The target is cytochrome b-c1 complex subunit 7.

Target sequence: MALLRLGNRLWLNFCKSYQASVVSSLNQYGLKYDDIKVEDEDYQKALSRMSPEELQLRARRFKRAFDIDVKRKYLPEDLQKLQQPLEPYATKLIDDAKERRIEREILNTYN

Starting antibody Fv, numbered sequentially along each chain: VH: EVQLQQSGTVLARPGASVKMSCEASGYNSTFYQMHWVKQRPGQGLEWIGAIFPEFGLISYIQKFKGKAKLTAVTSTTSVYMELSSLTNEDSAVYYCTLHPESGAMQYWGQGTLVTVSA VL: EIVLTQSPVTLSVTPGDSVSLSCRASRDVEQFLHWFQQTSHESPRLLIKYASESASGIPSRFSGSGSGTDFTLSINSVETEDFGMYFCQQTDYEEYTFGGGTKLEIK

Co-folded model of the target and the binder:
């Protein structure tokens, strides 16, 4: 009983620590979680449906992340606190693209 | 010892596309940037863009948006650049250069010569 | 875009001379200025990073100085292997740029 509860606590603490580490890294580079997702077929389709303005903002975030590493300085602490790295901007478009692809694949099997 | 090996010389027609490669060996960190630089004969150096594989990020100079396409294989240190709609102005040597974590363009490939002729 | 103006365009010297190459930025780039050497038909070679830090394996006869807009690469006692092109590069602003180069040639 106590050992099983301790094992679950250690696992949950590891998961929280890992998530906090990812958020910290994203804040240091001014990135969003949706920026670093694997750009598979569905993601590429999602990007094609984004507004020019949002694509430009994404490109500026990427450029800033490159520059942060070159300049050997993380994003200033006050700006890091303003980041919302887990706020999605592509997730719904990716999910929609995935649903359309799966529906198309199913319909093609009836021919 | 870090070495960058680029793919061989390309002869192409106007309007075609070319894809060239850059493979790093001996670099034991996953945290680096790979940059691409153009040099026409007797000319200076022109930065094209970069890929940051750890984060999957890509950035281009405005002039090369739509002209160049950078990709990486996630499980390797191989990076590719594709140039499309080739013209005579694309005839140049193209270098890949590895930017170590918090460094400068320390390691350079031997260059890939692209020649575009009718 | 930040323009880097290198001078002189060509510098003719005798082995053993000491020389200085200039790079002037169109705006303040702090210390984010790097120097490269390119000898005949070879890839560029990083000499100096961040204005004054020597890259790994670079002979001590190469040194860099400056900050902001005015930068200098100095070569004490030029050797025959040093002849070639020298480029500065800024990495302070968005689209990294290189200078037009200085050719160091034998007199």
């Amino acid at each position: 009983m106590a050992l099983l509860r301790l094992g679950n606590r250690l696992w949950l603490n590891f998961c929280k620590s890992y998530q906090a580490s990812v958020v910290s890294s994203l804040n240091q580079y001014g990135l969003k979680y949706d920026d670093i997702k694997v750009e598979d077929e569905d993601y590429q389709k999602a990007l094609s449906r984004m507004s020019p303005e949002e694509l430009q903002l994404r490109a500026r975030r990427f450029k800033r992340a490159f520059d942060i590493d070159v300049k050997r300085k993380y994003l200033p602490e006050d700006l890091q606190k303003l980041q919302q790295p887990l706020e999605p901007y592509a997730t719904k478009l990716i999910d929609d693209a995935k649903e359309r692809r799966i529906e198309r694949e199913i319909l093609n099997t009836y021919n | 010892e870090v070495q960058l090996q680029q793919s061989g010389t390309v002869l192409a027609r106007p309007g075609a596309s070319v894809k060239m490669s850059c493979e790093a060996s001996g670099y034991n960190s996953t945290f680096y940037q790979m940059h691409w630089v153009k040099q026409r004969p007797g000319q200076g150096l022109e930065w094209i863009g970069a890929i940051f594989p750890e984060f999957g990020l890509i950035s281009y100079i405005q002039k090369f948006k739509g002209k160049a396409k950078l990709t990486a294989v996630t499980s390797t240190t191989s990076v590719y650049m594709e140039l499309s709609s080739l013209t005579n102005e694309d005839s140049a040597v193209y270098y890949c250069t590895l930017h170590p974590e918090s460094g400068a363009m320390q390691y350079w490939g031997q260059g890939t010569l692209v020649t575009v002729s009718a | 875009e930040i323009v880097l103006t290198q001078s002189p365009v060509t510098l003719s010297v005798t082995p053993g001379d000491s020389v200085s190459l200039s790079c002037r930025a169109s705006r303040d780039v702090e210390q984010f200025l790097h120097w490269f050497q390119q000898t005949s038909h070879e890839s560029p070679r990083l000499l100096i990073k961040y204005a004054s830090e020597s890259a790994s394996g670079i002979p001590s006869r190469f040194s860099g100085s400056g900050s902001g807009t005015d930068f200098t690469l100095s070569i004490n006692s030029v050797e025959t292997e040093d002849f070639g092109m020298y480029f500065c590069q800024q990495t302070d602003y968005e689209e990294y740029t290189f200078g037009g180069g200085t050719k160091l040639e034998i007199k």

All structures and binding effects here are computed predictions, not measurements.

## Variant 1

Problem. In CDR-H3, heavy-chain S102 only grazes target R72, and heavy-chain A104 makes no consistent contact. Do the substitutions S102K and A104G together tend to improve or spoil binding?

Solution. They are predicted to improve it, and this variant becomes the template, the best design so far and the basis for further substitutions. K102 forms a salt bridge and a backbone hydrogen bond with target D69, lies against target R72 and Y74, and hydrogen-bonds to the backbone of target K73. Lysine's reach and positive charge probably suit this site, though G104, still without steady contact, may also contribute.

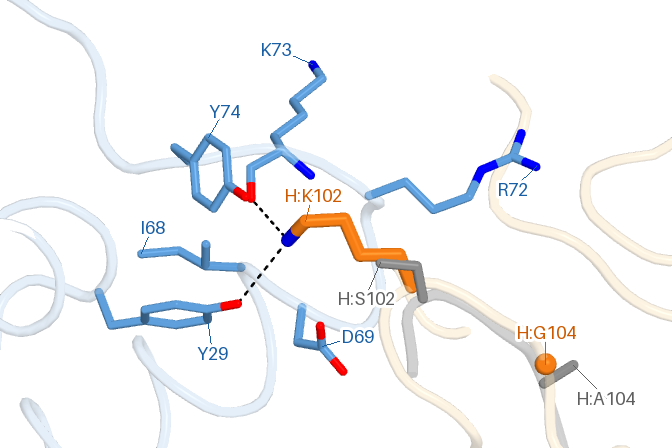
Heavy-chain S102K and A104G near target D69, R72, K73 and Y74, with old side chains gray, new ones orange and target residues blue. The close-ups each come from a single predicted structure, whose polar contacts are dashed; the discussion ignores those that don't recur across predictions.

## Variant 2

Problem. Light-chain T91, in CDR-L3, rests against target V70. Should the T91W variant bind worse than the template?

Solution. Yes, it is predicted to bind worse, so the template stands. W91 still meets V70, but light-chain D92, E94 and Y96 lose their hydrogen bonds to target K71, K63 and D67, respectively. The bulky indole probably displaces the surrounding loop.

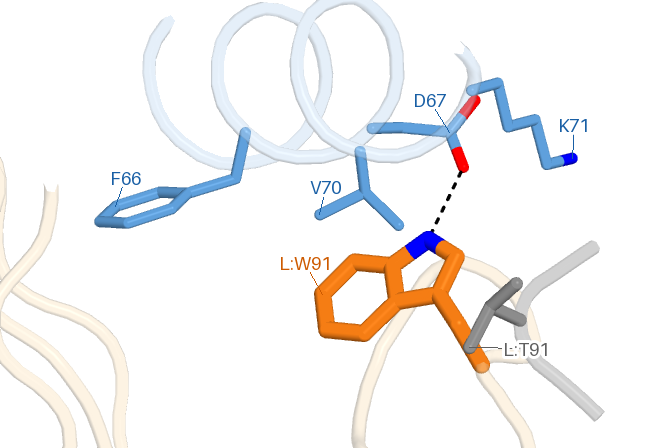
Light-chain T91W with target F66, D67, V70 and K71.

## Variant 3

Problem. Heavy-chain G56, in CDR-H2, lightly brushes target E39, while light-chain T91 contacts target V70. Should we worry that G56R with T91I might wreck binding?

Solution. No, the pair is expected to enhance it, and both enter the template. R56 hydrogen-bonds to the backbone of target I36 and lies along target V38, while I91 keeps the V70 contact. Arginine may extend the interface, and isoleucine may match valine without tryptophan's bulk, but their contributions cannot be separated.

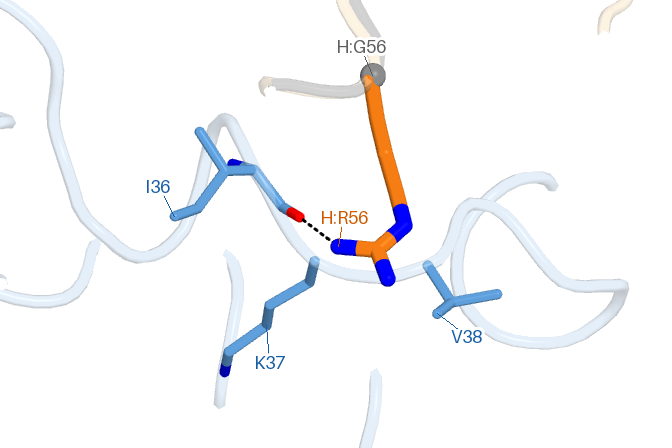
Heavy-chain G56R with target I36, K37 and V38.

## Variant 4

Problem. Heavy-chain G103, in CDR-H3, has only marginal contact with target V70. Say we engineer in G103D: gain, loss or no real change in binding?

Solution. A predicted gain, and the substitution is carried forward. D103 just reaches target R72, and light-chain Y96 loses its packing against target V70. The contacts do not explain the gain, although longer-range attraction between aspartate and arginine is plausible.

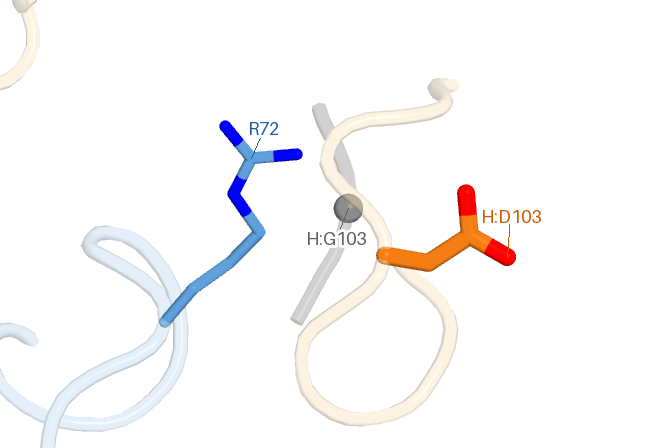
Heavy-chain G103D with target R72.

## Variant 5

Problem. Heavy-chain F31, in CDR-H1, sits against target Y29. Does F31R tend to improve or spoil binding?

Solution. By prediction it does neither, and the template keeps F31. R31 hydrogen-bonds to target S25, while target Y29 gains packing from heavy-chain F52 and a hydrogen bond from heavy-chain E101. That glutamate also approaches the like-charged target D69. These changes may roughly offset the loss of the ring.

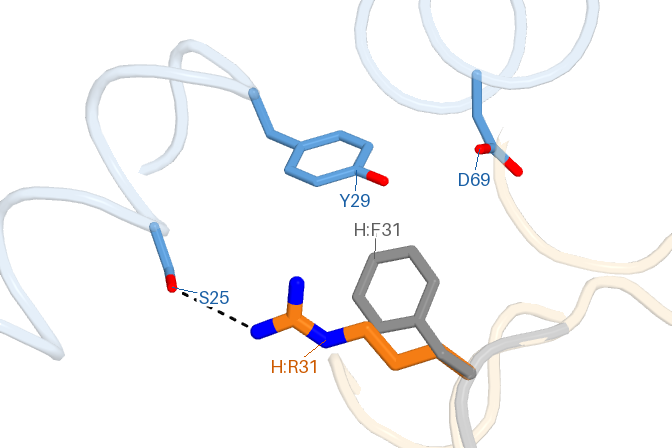
Heavy-chain F31R with target S25, Y29 and D69.

## Variant 6

Problem. Heavy-chain R56 contacts target V38 and hydrogen-bonds to the target I36 backbone. Light-chain E53, in CDR-L2, forms a salt bridge with target R72. Should a variant with R56M and E53D bind worse than the template?

Solution. Yes, modelled binding is worse, and neither substitution is kept. M56 still touches V38 but lacks the hydrogen bond, whereas D53 preserves the salt bridge. The missing bond is a likely cause, though the shorter acid could share the blame.

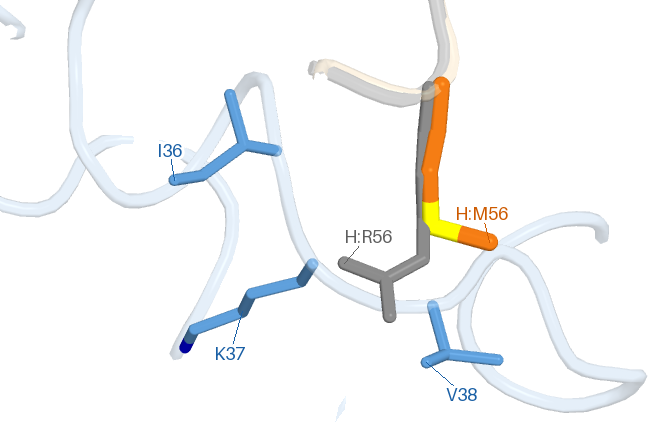
Heavy-chain R56M with target I36, K37 and V38.

## Variant 7

Problem. Heavy-chain E101, in CDR-H3, skims target Y29 and D69. Is there reason to fear that the charge reversal E101K will ruin binding?

Solution. No, it seems to leave predicted binding alone, and the template is unchanged. K101 is just as peripheral, and heavy-chain K102 loses its backbone hydrogen bond to D69. Position 101 probably engages the target too loosely for its charge to matter much.

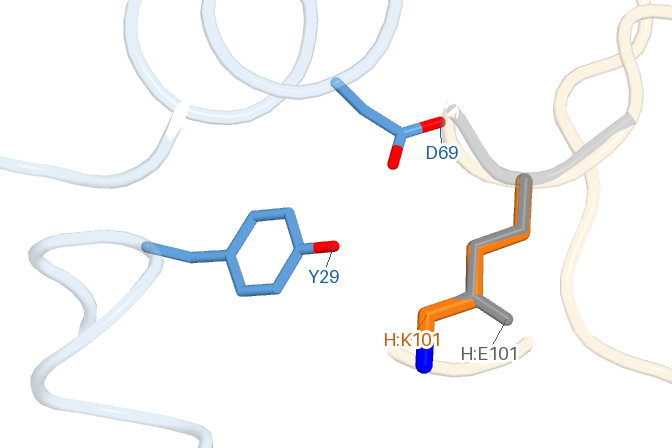
Heavy-chain E101K with target Y29 and D69.

## Variant 8

Problem. Heavy-chain S59, in CDR-H2, lies against target F66. Suppose we introduce S59R: gain, loss or no real change?

Solution. No real change is predicted, so S59 stays. R59 contacts both F66 and target K63, but brings its positive charge close to the lysine's. Added packing and repulsion may cancel.

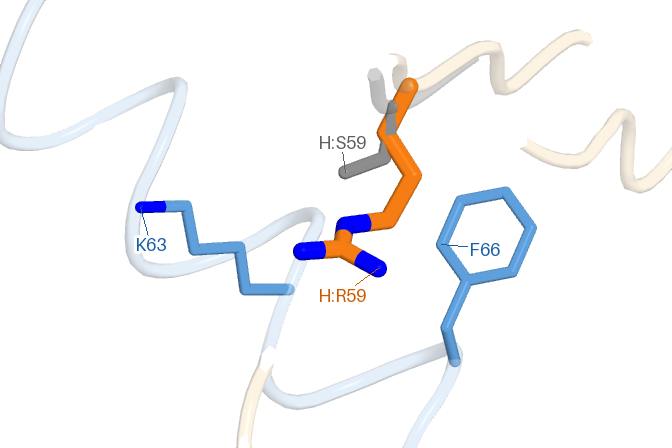
Heavy-chain S59R with target K63 and F66.

## Variant 9

Problem. In the template, light-chain Y96 of CDR-L3 makes only glancing contact with target F66, D67 and V70. Does Y96V tend to help or harm binding?

Solution. It is predicted to harm it severely and is discarded. V96 has no stable contact, and light-chain D92 loses its backbone hydrogen bond to target K71. Heavy-chain H99 gains packing against V70, but like charges draw together: light-chain D92 with target D67, and heavy-chain E101 with target D69. The tyrosine ring may therefore brace the neighbouring loops despite its light contact.

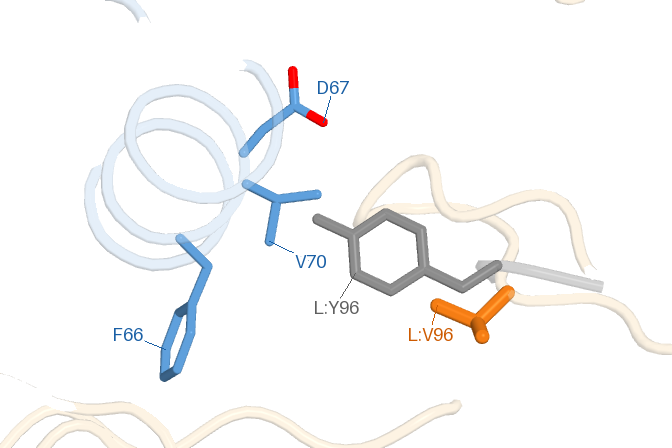
Light-chain Y96V with target F66, D67 and V70.

## Variant 10

Problem. Heavy-chain F52, in CDR-H2, presses on target F66 and D69. Heavy-chain K102 pairs with D69 and also engages target Y29, R72, K73 and Y74. Should a variant with F52Y and K102S bind worse than the template?

Solution. Yes, far worse by prediction, so the template stands. Y52 retains only F66, and S102 merely grazes R72. Heavy-chain F31 and F55 lose their packing against Y29, and heavy-chain Q33 loses its hydrogen bond to the F66 backbone. New contacts from heavy-chain R56 to target E39 and light-chain F32 to target K73 do not compensate. Losing the lysine's network is the likeliest cause, consistent with variant 1, but F52Y may add to the damage.

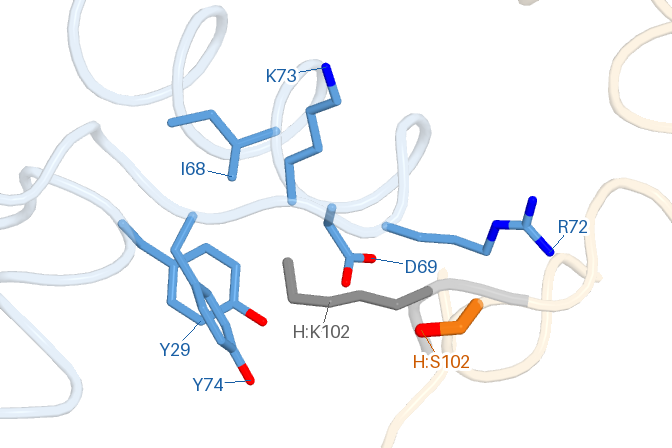
Heavy-chain K102S with target Y29, D69, R72, K73 and Y74.

## Variant 11

Problem. Heavy-chain S59G removes a small side chain that touches target F66. Should we be worried about binding?

Solution. No, computed binding is about the same, and the template keeps serine. G59 scarcely reaches F66, while light-chain E94 gains contact with target K63. With glycine, serine and arginine faring alike, this side chain probably contributes little.

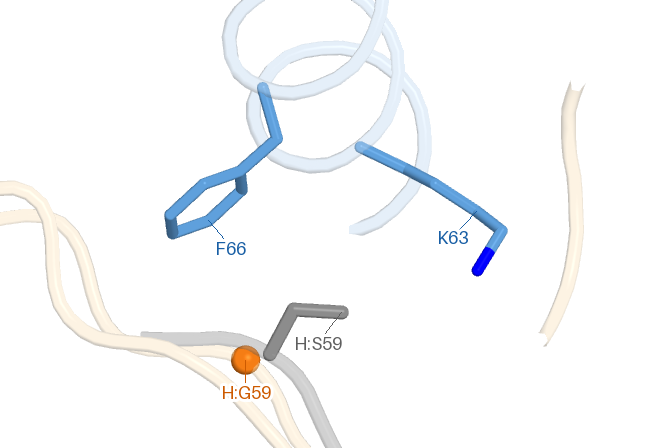
Heavy-chain S59G with target K63 and F66.

## Variant 12

Problem. Heavy-chain F55, in CDR-H2, nestles against target Y29, L31 and I36. Light-chain Y50, in CDR-L2, lies against target R72 and hydrogen-bonds to the target V70 backbone. Say we make F55M and Y50L: gain, loss or no real change?

Solution. A large predicted loss, and both are dropped. M55 hardly touches its three partners, and L50 keeps only faint contact with R72. Hydrophobicity alone apparently cannot replace a broad aromatic face at one or both sites.

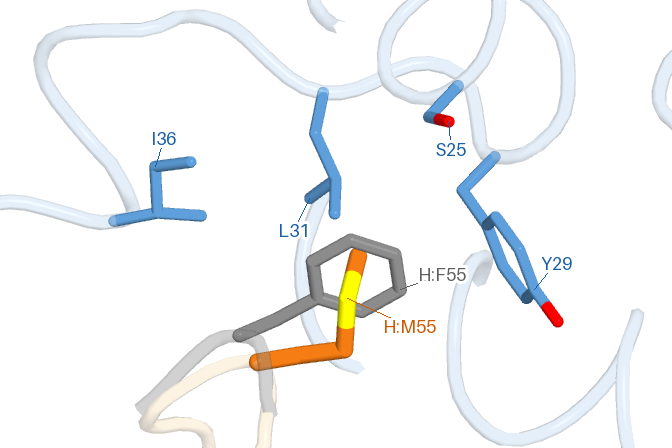
Heavy-chain F55M with target S25, Y29, L31 and I36.

## Variant 13

Problem. Heavy-chain H35, in CDR-H1, brushes target V70, while light-chain Y50 engages the V70 backbone and target R72. Do H35I and Y50Q together tend to improve or spoil binding?

Solution. They are predicted to spoil it badly, and the template stays. The modelled complex is too uncertain for new contacts to be described. Loss of the tyrosine ring or of structural support from the histidine could be responsible, but both ideas are conjecture.

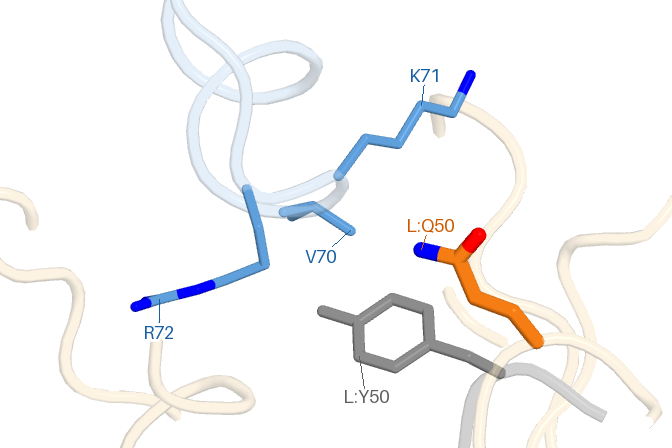
Light-chain Y50Q with target V70, K71 and R72.

## Variant 14

Problem. Heavy-chain S59 touches target F66, and light-chain Y50 contacts target R72 while hydrogen-bonding to target V70. Should a variant with S59G and Y50F bind worse than the template?

Solution. No, it is expected to bind about equally well, and the template is retained. G59 again grazes F66, and heavy-chain F52 gains contact with target Y29. F50 gives up the hydrogen bond but stays against R72. Since S59G alone is neutral, the hydroxyl appears dispensable, which points to the ring as the useful part.

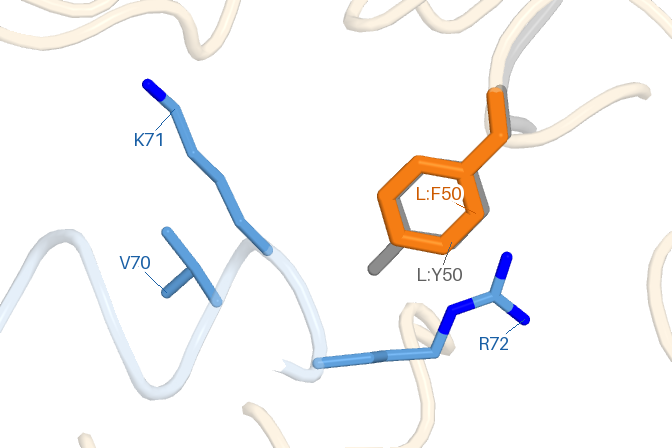
Light-chain Y50F with target V70, K71 and R72.

## Variant 15

Problem. Light-chain F32, in CDR-L1, rests on target K71, and light-chain Y50 engages target V70 and R72. Should we worry that F32R with Y50I might wreck binding?

Solution. Yes, binding is predicted to worsen greatly, and neither is kept. R32 still contacts K71 but puts like charges together, and I50 scarcely reaches R72. Heavy-chain K102 loses its salt bridge to target D69 and its hydrogen bond to target Y29, and heavy-chain F52 trades D69 for Y29. Heavy-chain E101 gains a hydrogen bond to target Y74, and light-chain E94 a salt bridge to target K63. Repulsion, ring loss or both probably outweigh these additions.

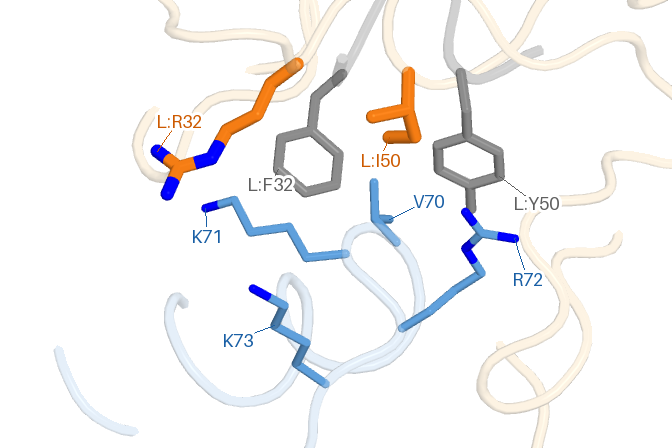
Light-chain F32R and Y50I with target V70, K71, R72 and K73.

## What the predictions favor

The best design is variant 4, which is predicted to bind far better than the starting antibody. It carries heavy-chain G56R, S102K, G103D and A104G, and light-chain T91I.

Final sequence: VH: EVQLQQSGTVLARPGASVKMSCEASGYNSTFYQMHWVKQRPGQGLEWIGAIFPEFRLISYIQKFKGKAKLTAVTSTTSVYMELSSLTNEDSAVYYCTLHPEKDGMQYWGQGTLVTVSA VL: EIVLTQSPVTLSVTPGDSVSLSCRASRDVEQFLHWFQQTSHESPRLLIKYASESASGIPSRFSGSGSGTDFTLSINSVETEDFGMYFCQQIDYEEYTFGGGTKLEIK

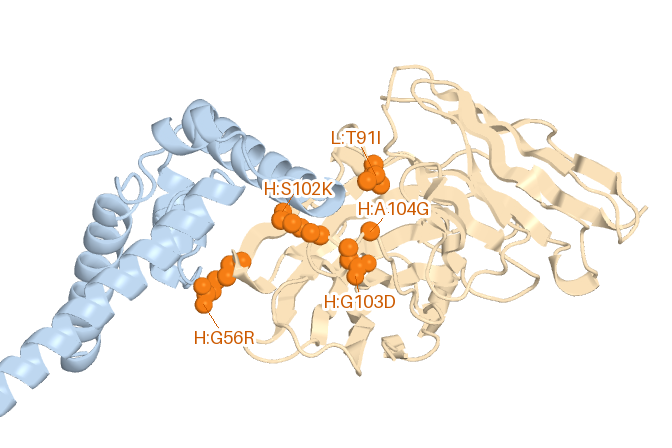
The final complex, with the target pale blue, the binder pale orange and side chains that differ from the start as orange spheres.

The predictions favor hydrophobic cover for target Y29, L31, I36, F62 and F66, supplied mainly by heavy-chain F52, F55 and L57, with heavy-chain Q33 hydrogen-bonding to the F66 backbone. They also favor long, basic hydrogen-bond donors: lysine at heavy-chain 102 for target D69 and its neighbours, and arginine at heavy-chain 56 for the target I36 backbone. The evidence for both comes from paired substitutions, whereas aspartate at heavy-chain 103 helps as a single change.

In the light chain, the favored pattern is a moderately sized hydrophobic residue at 91 against target V70, aromatic rings at 32 and 50 against target K71 and R72, and acids at 92 and 53 to pair with those same two charges. Tyrosine or phenylalanine serves at 50.

The predictions argue against tryptophan at light-chain 91 and valine in place of light-chain Y96. Paired substitutions also caution against removing the rings at heavy-chain 55 and light-chain 50, or placing a positive charge at light-chain 32. Heavy-chain 31, 59 and 101 tolerate the substitutions tried, with no predicted gain in binding.